# Mutating a minibinder against a bacterial YhcG N-terminal domain-containing protein

The surface covered on this bacterial YhcG N-terminal domain-containing protein is mostly helical, mixing aromatic and aliphatic side chains with charged ones. A 79-residue minibinder lies across it with three helices.

Target sequence: MADGMSMKDTPTPTSLAGYADWLASLKRRIHHARQRAALAVNQELIGLYWQISRDILQRQAEQGWGTKVIDRLSRDLRTAFPEMKGFSPRNLKYMRAFAESWPEPEFVQQLAAQLPWGHNQVMLDKLDTPRSRRWYASKAIEQLERELGTSGEGDTGA

Starting binder: DNSGNAIAKAFFYSMMVVFAKKGLITRSDLKEFLSIMKKLDELEEQEEVDEEVEEELFKMLASFFKKMGKKFVAYLAAQ

A model of the two together, with the target as the first chain:
Amino acid sequence: MADGMSMKDTPTPTSLAGYADWLASLKRRIHHARQRAALAVNQELIGLYWQISRDILQRQAEQGWGTKVIDRLSRDLRTAFPEMKGFSPRNLKYMRAFAESWPEPEFVQQLAAQLPWGHNQVMLDKLDTPRSRRWYASKAIEQLERELGTSGEGDTGA
Amino acid sequence: DNSGNAIAKAFFYSMMVVFAKKGLITRSDLKEFLSIMKKLDELEEQEEVDEEVEEELFKMLASFFKKMGKKFVAYLAAQ
């Protein structure tokens, strides 16, 4: 008998109410995947900066390179890779300080593996601007105060 | 021109969070770290930077994190 009076003659699948919920979930998963990829790129760049800075430290110690070499390197790297961020003179000097502190590459890898993903979630949403990296530092400070206040019972019971 | 400065700073702050979660830093350590970083941030806002002051602050930062590194190594050995 003719019982095909369903909505299948509709040219679009707009009758699928679950589609909107599924799409929202998919957008969140895509967003999170992009965030993790951006973080992985930043971790690789930190390792690269560490290696460059180890080389600079060695040449400064052995060959008398001055502090101006970082300014020269920054200009040359930004000229060669204009789309990359993180080759500012100040960023290179920070990474030199880290490399001076931690000369063993295995410690760099062990420390990087322990970077907290939890507080990075908000940072990853904002990684597409230089301001977002400053915001990350601000959030890390808030967490530091919480960790120390919690252990020292400095949290107020308001 | 200062747009790329935050990547390494974020890394240093993340290291501090790791150390705090492991119970490796005191409030005195945190105060010392934040004092160094505040002074470096103040230099970043200047159009002309005193290079001797900048280098001293980065030496202080390196010395601070060398101390933290010893604590972290001891923590790992105790695990």

None of these binders has been made or assayed; all structures and binding effects are computed. Each mutant is built on and compared with the current lead, initially the starting binder.

## p.Phe12Ser and p.Ser14Val

This mutant's predicted affinity sinks below the current lead's. In binder helix 1, Phe12 rests against target Tyr94 and Phe98, which serine hardly reaches. Val14 trades a hydrogen bond to target Tyr136 for packing against it, Leu115 and His119. Lost aromatic packing is a plausible cause, though neither mutation is tested alone.

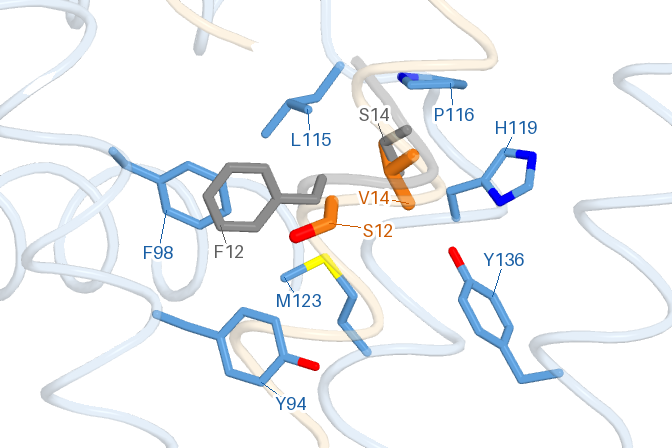
Mutations p.Phe12Ser and p.Ser14Val, old side chains gray and new ones orange, with target residues including Tyr94, Phe98 and Tyr136 in blue. These views use one predicted model apiece and draw its polar contacts as dashes; some don't hold up in repeat predictions, and the text doesn't count them.

## p.Gly4Ser

Computed binding is essentially unaltered by p.Gly4Ser. Glycine in helix 1 only grazes a target loop, whereas serine meets its Lys85 and Gly86 and hydrogen-bonds to its Ser88. An extra hydrogen bond need not pay, perhaps because it replaces one to water.

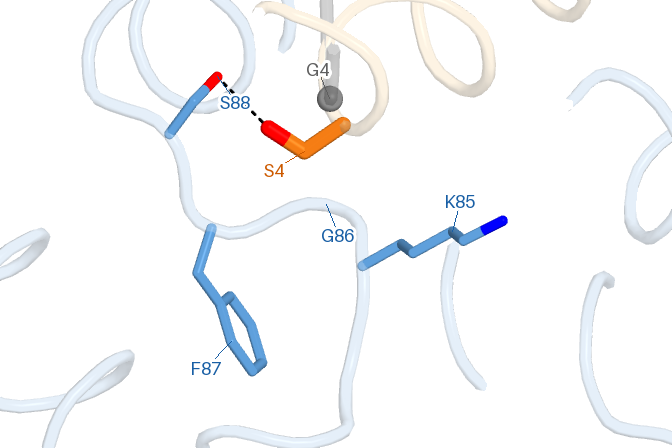
Mutation p.Gly4Ser beside target Lys85, Gly86 and Ser88.

## p.Leu34Tyr and p.Leu40Arg

This pair is predicted to reduce affinity. Both helix 2 positions keep their target partners, Ile141 and Tyr94, and add hydrogen bonds to Glu145 and Tyr94, respectively. However, helix 1 contacts rearrange, and binder Phe12 loses target Phe98. The larger, more polar residues may disturb how the binder sits.

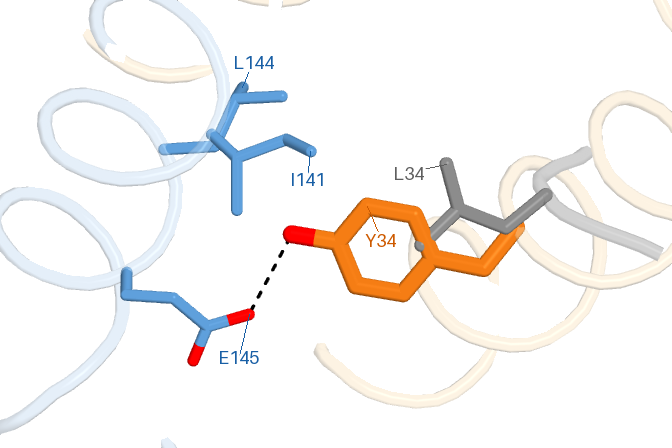
Mutation p.Leu34Tyr with target Ile141, Leu144 and Glu145.

## p.Ala6Arg

With p.Ala6Arg, the binder is expected to hold the target much as the current lead does. Either helix 1 residue touches target Arg133, but arginine brings a like charge close, possibly cancelling any benefit of its longer reach.

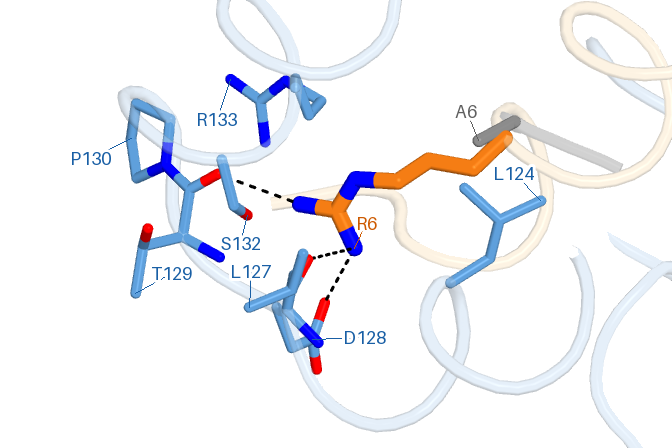
Mutation p.Ala6Arg near target Asp128 and Arg133.

## p.Val17Ile and p.Val18Tyr

Modelled affinity rises with this helix 1 pair. Ile17 keeps target Gln143 and Leu144 and adds Ala140. Tyr18 keeps target Gln114 and Pro116, reaches Leu111 and Leu115, and hydrogen-bonds to Gln114. Larger side chains seem to fill hydrophobic space the valines leave open, though their separate shares are unknown. Both are carried forward in the current lead.

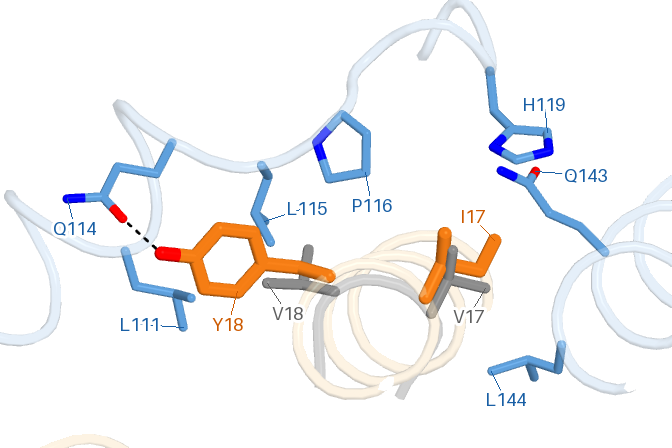
Mutations p.Val17Ile and p.Val18Tyr among target Leu111, Gln114, Leu115, Gln143 and Leu144.

## p.Ile25Val

The calculation gives about the same binding for p.Ile25Val. This binder loop residue leans on target Leu148 either way, so isoleucine's extra carbon appears dispensable.

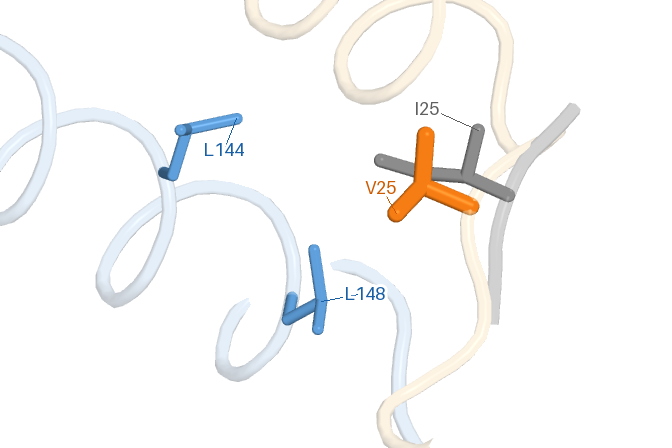
Mutation p.Ile25Val beside target Leu144 and Leu148.

## p.Met15Leu and p.Ile25Tyr

Together, these are an affinity-reducing change in the model. Met15 in helix 1 touches target Phe98, Leu111 and Leu115, while leucine retains only Leu111. Binder Tyr25 still meets target Leu148. Thinner packing at position 15 may be responsible, but the bulky tyrosine could contribute.

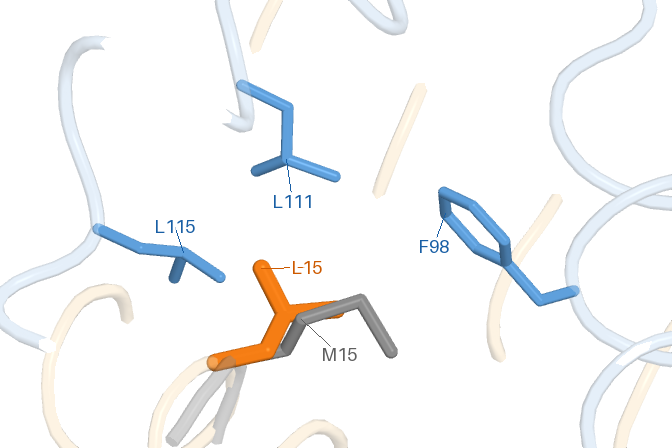
Mutation p.Met15Leu with target Phe98, Leu111 and Leu115.

## p.Met15Leu and p.Lys59Gln

This mutant is predicted to bind more loosely. Here binder Leu15 keeps methionine's partners, and position 59 in helix 3 has no lasting target contact before or after, so contacts do not explain the result. Both mutants containing Leu15 fall behind, suggesting without proof that flexible, unbranched methionine fits better.

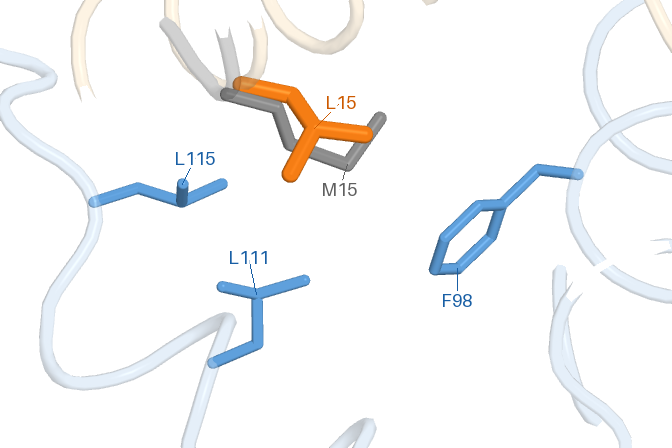
Mutation p.Met15Leu beside target Phe98, Leu111 and Leu115.

## p.Leu40Pro and p.Leu61Arg

Expected affinity falls below the current lead's. Both positions still touch target Tyr94, but Pro40 loses a backbone hydrogen bond to target Arg90. That arginine also parts from binder Glu54 and Phe58, pairing with Glu44 instead. Proline may distort helix 2, and Arg61 in helix 3 may pay for bringing charge into a leucine's site.

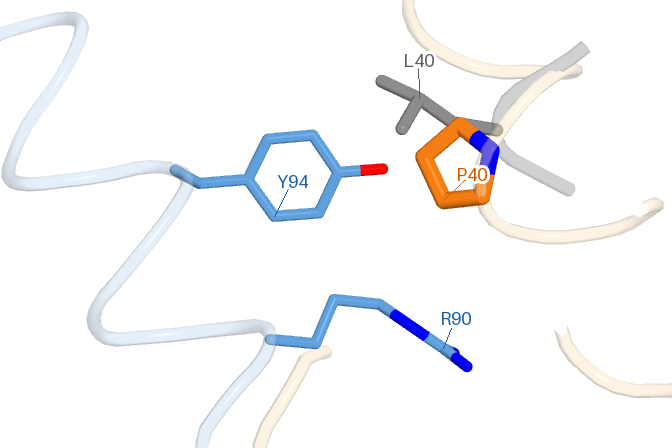
Mutation p.Leu40Pro near target Arg90 and Tyr94.

## p.Gly4Trp and p.Leu34Ile

Weaker binding is computed for this pair. Binder Gly4 skims target Lys85 and Ser88, yet tryptophan finds no stable contact, while Ile34 keeps target Ile141. Elsewhere, helix 1 loses contact with target Arg133 and Pro116 and gains other contacts, so it may shift to accommodate the large ring.

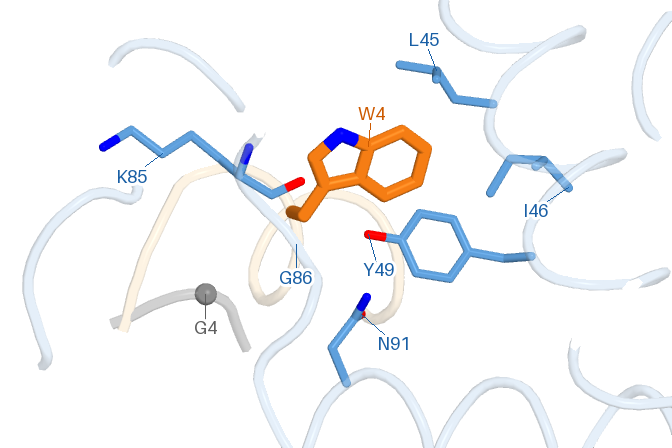
Mutation p.Gly4Trp, with the old binder laid onto the new pose, near target Tyr49, Lys85 and Gly86.

## p.Ala10Tyr and p.Glu51Tyr

The combination is affinity-neutral in the prediction. In helix 1, Tyr10 keeps target Tyr136 but loses Leu124. In helix 3, Tyr51 gives up both a salt bridge to target Lys68 and a repulsion from target Asp71, effects that may offset each other.

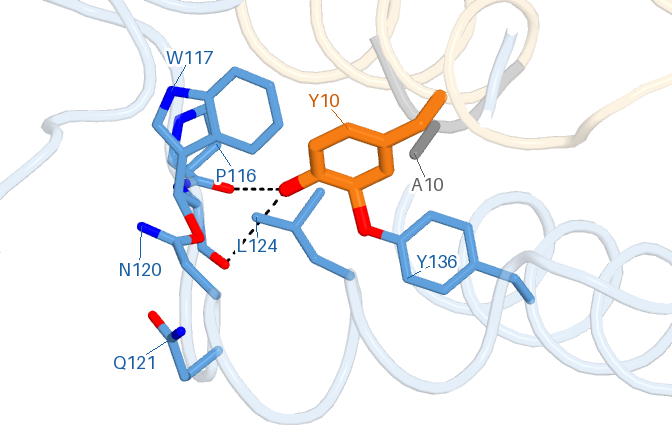
Mutation p.Ala10Tyr among target Asn120, Leu124 and Tyr136.

## p.Gly69Arg

With p.Gly69Arg, the binder is predicted to grip the target more tightly. Glycine in helix 3 scarcely reaches target Trp102. Arginine lies against that ring and forms a salt bridge with target Glu104, so its long chain and charged tip appear to suit this aromatic, acidic loop. Although binder Tyr18 loses target Pro116, the mutant becomes the current lead.

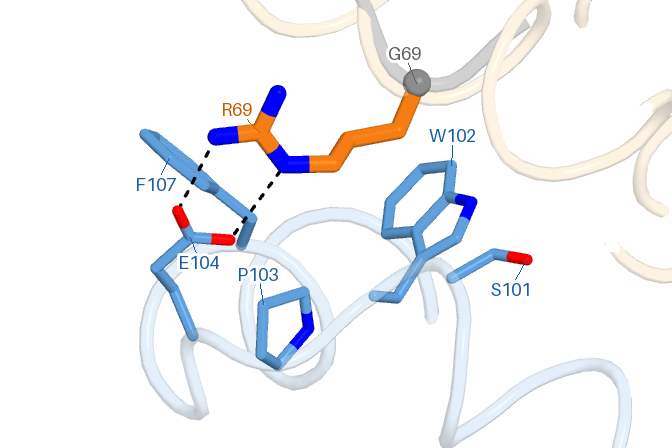
Mutation p.Gly69Arg beside target Trp102 and Glu104.

## p.Arg69Trp

Predicted affinity stays about level with p.Arg69Trp. Tryptophan forfeits the salt bridge but spreads over target Trp102, Pro103, Glu104 and Phe107. Broader packing apparently substitutes for charge pairing, and the current lead keeps arginine.

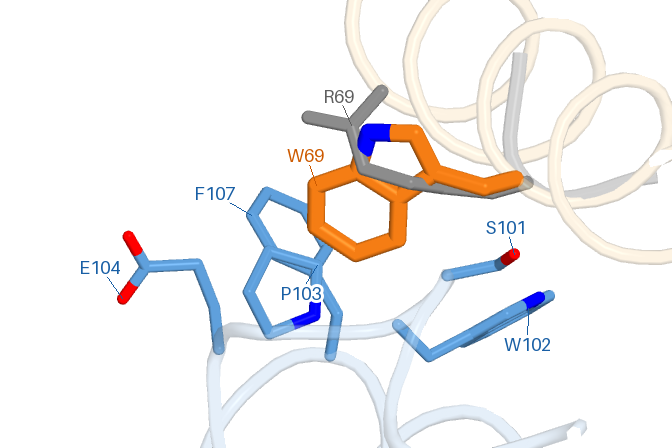
Mutation p.Arg69Trp with target Trp102, Pro103, Glu104 and Phe107.

## p.Ser3Gly and p.Ala62Leu

Computed binding is little changed by this pair. Binder position 3 only brushes the target either way. In helix 3, Leu62 meets target Glu100, replacing alanine's contact with Ala97 and backbone hydrogen bond to Ser101 in what may be an even exchange.

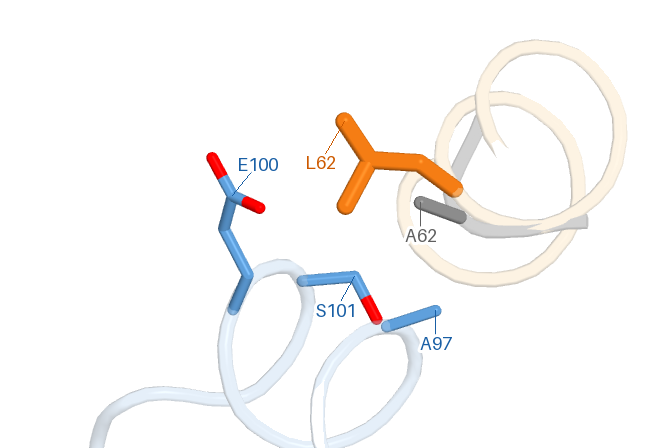
Mutation p.Ala62Leu near target Ala97, Glu100 and Ser101.

## p.Ile7Tyr

The model treats p.Ile7Tyr as affinity-neutral. This helix 1 position keeps target Tyr49 and swaps Lys85 for Leu45 and Ile46, seemingly relocating its packing without improving it.

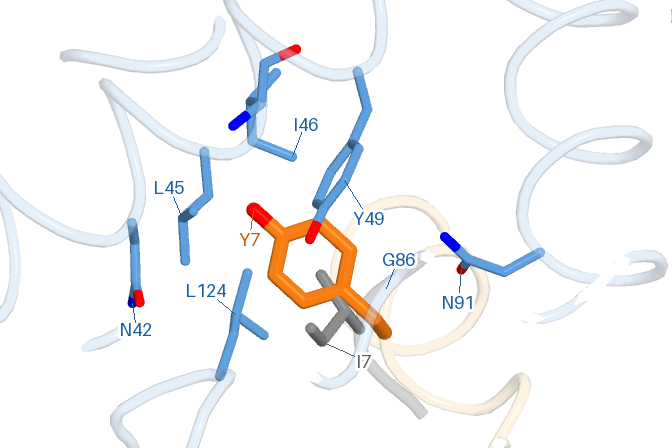
Mutation p.Ile7Tyr among target Leu45, Ile46 and Tyr49.

## p.Phe58Leu

This mutant is expected to bind much like the current lead. Leucine in helix 3 keeps target Lys93 and Tyr94 but loses Arg90. Other contacts also lapse, including that of binder Phe12 with target Phe98. The contacts do not show why these losses are tolerated, and Phe58 stays.

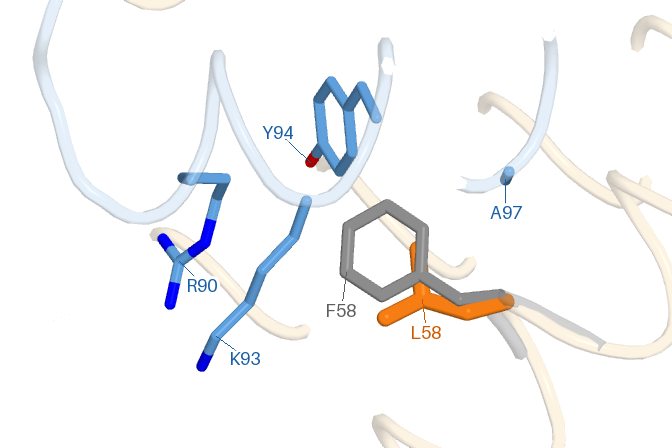
Mutation p.Phe58Leu beside target Arg90, Lys93 and Tyr94.

## The design with p.Val17Ile, p.Val18Tyr and p.Gly69Arg

The best design overall carries these three mutations. Its predicted binding is far better than the starting binder's, and its interface is modelled with confidence.

Final binder: DNSGNAIAKAFFYSMMIYFAKKGLITRSDLKEFLSIMKKLDELEEQEEVDEEVEEELFKMLASFFKKMRKKFVAYLAAQ

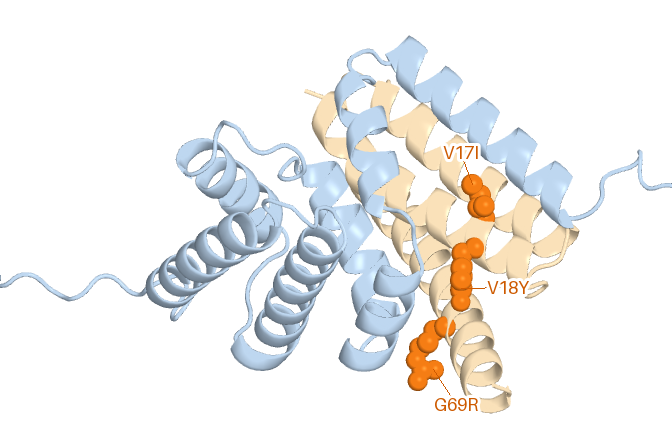
The final complex, target pale blue and binder pale orange, with p.Val17Ile, p.Val18Tyr and p.Gly69Arg as orange spheres.

The predictions favor a broad hydrophobic face on binder helix 1. Its Phe11 and Phe12 meet target Phe98, its Met15 meets target Leu111, and its Ile17 and Tyr18, favored as a pair, cover target Leu144 and Leu115. Binder Leu40 and Leu61 supply nonpolar packing around target Tyr94, while binder Glu54 pairs with target Arg90 and Lys93. At position 69, the predictions favor a large side chain that reaches the target's Trp102 loop, either arginine or tryptophan.

Binder positions 3, 6, 7, 10, 51, 58 and 62 tolerate the substitutions tried, as do 4 with serine and 25 with valine. The predictions weigh against serine at 12, leucine at 15, tryptophan at 4, proline at 40 and arginine at 40 or 61, though each warning comes from paired mutations and the partner may share the blame.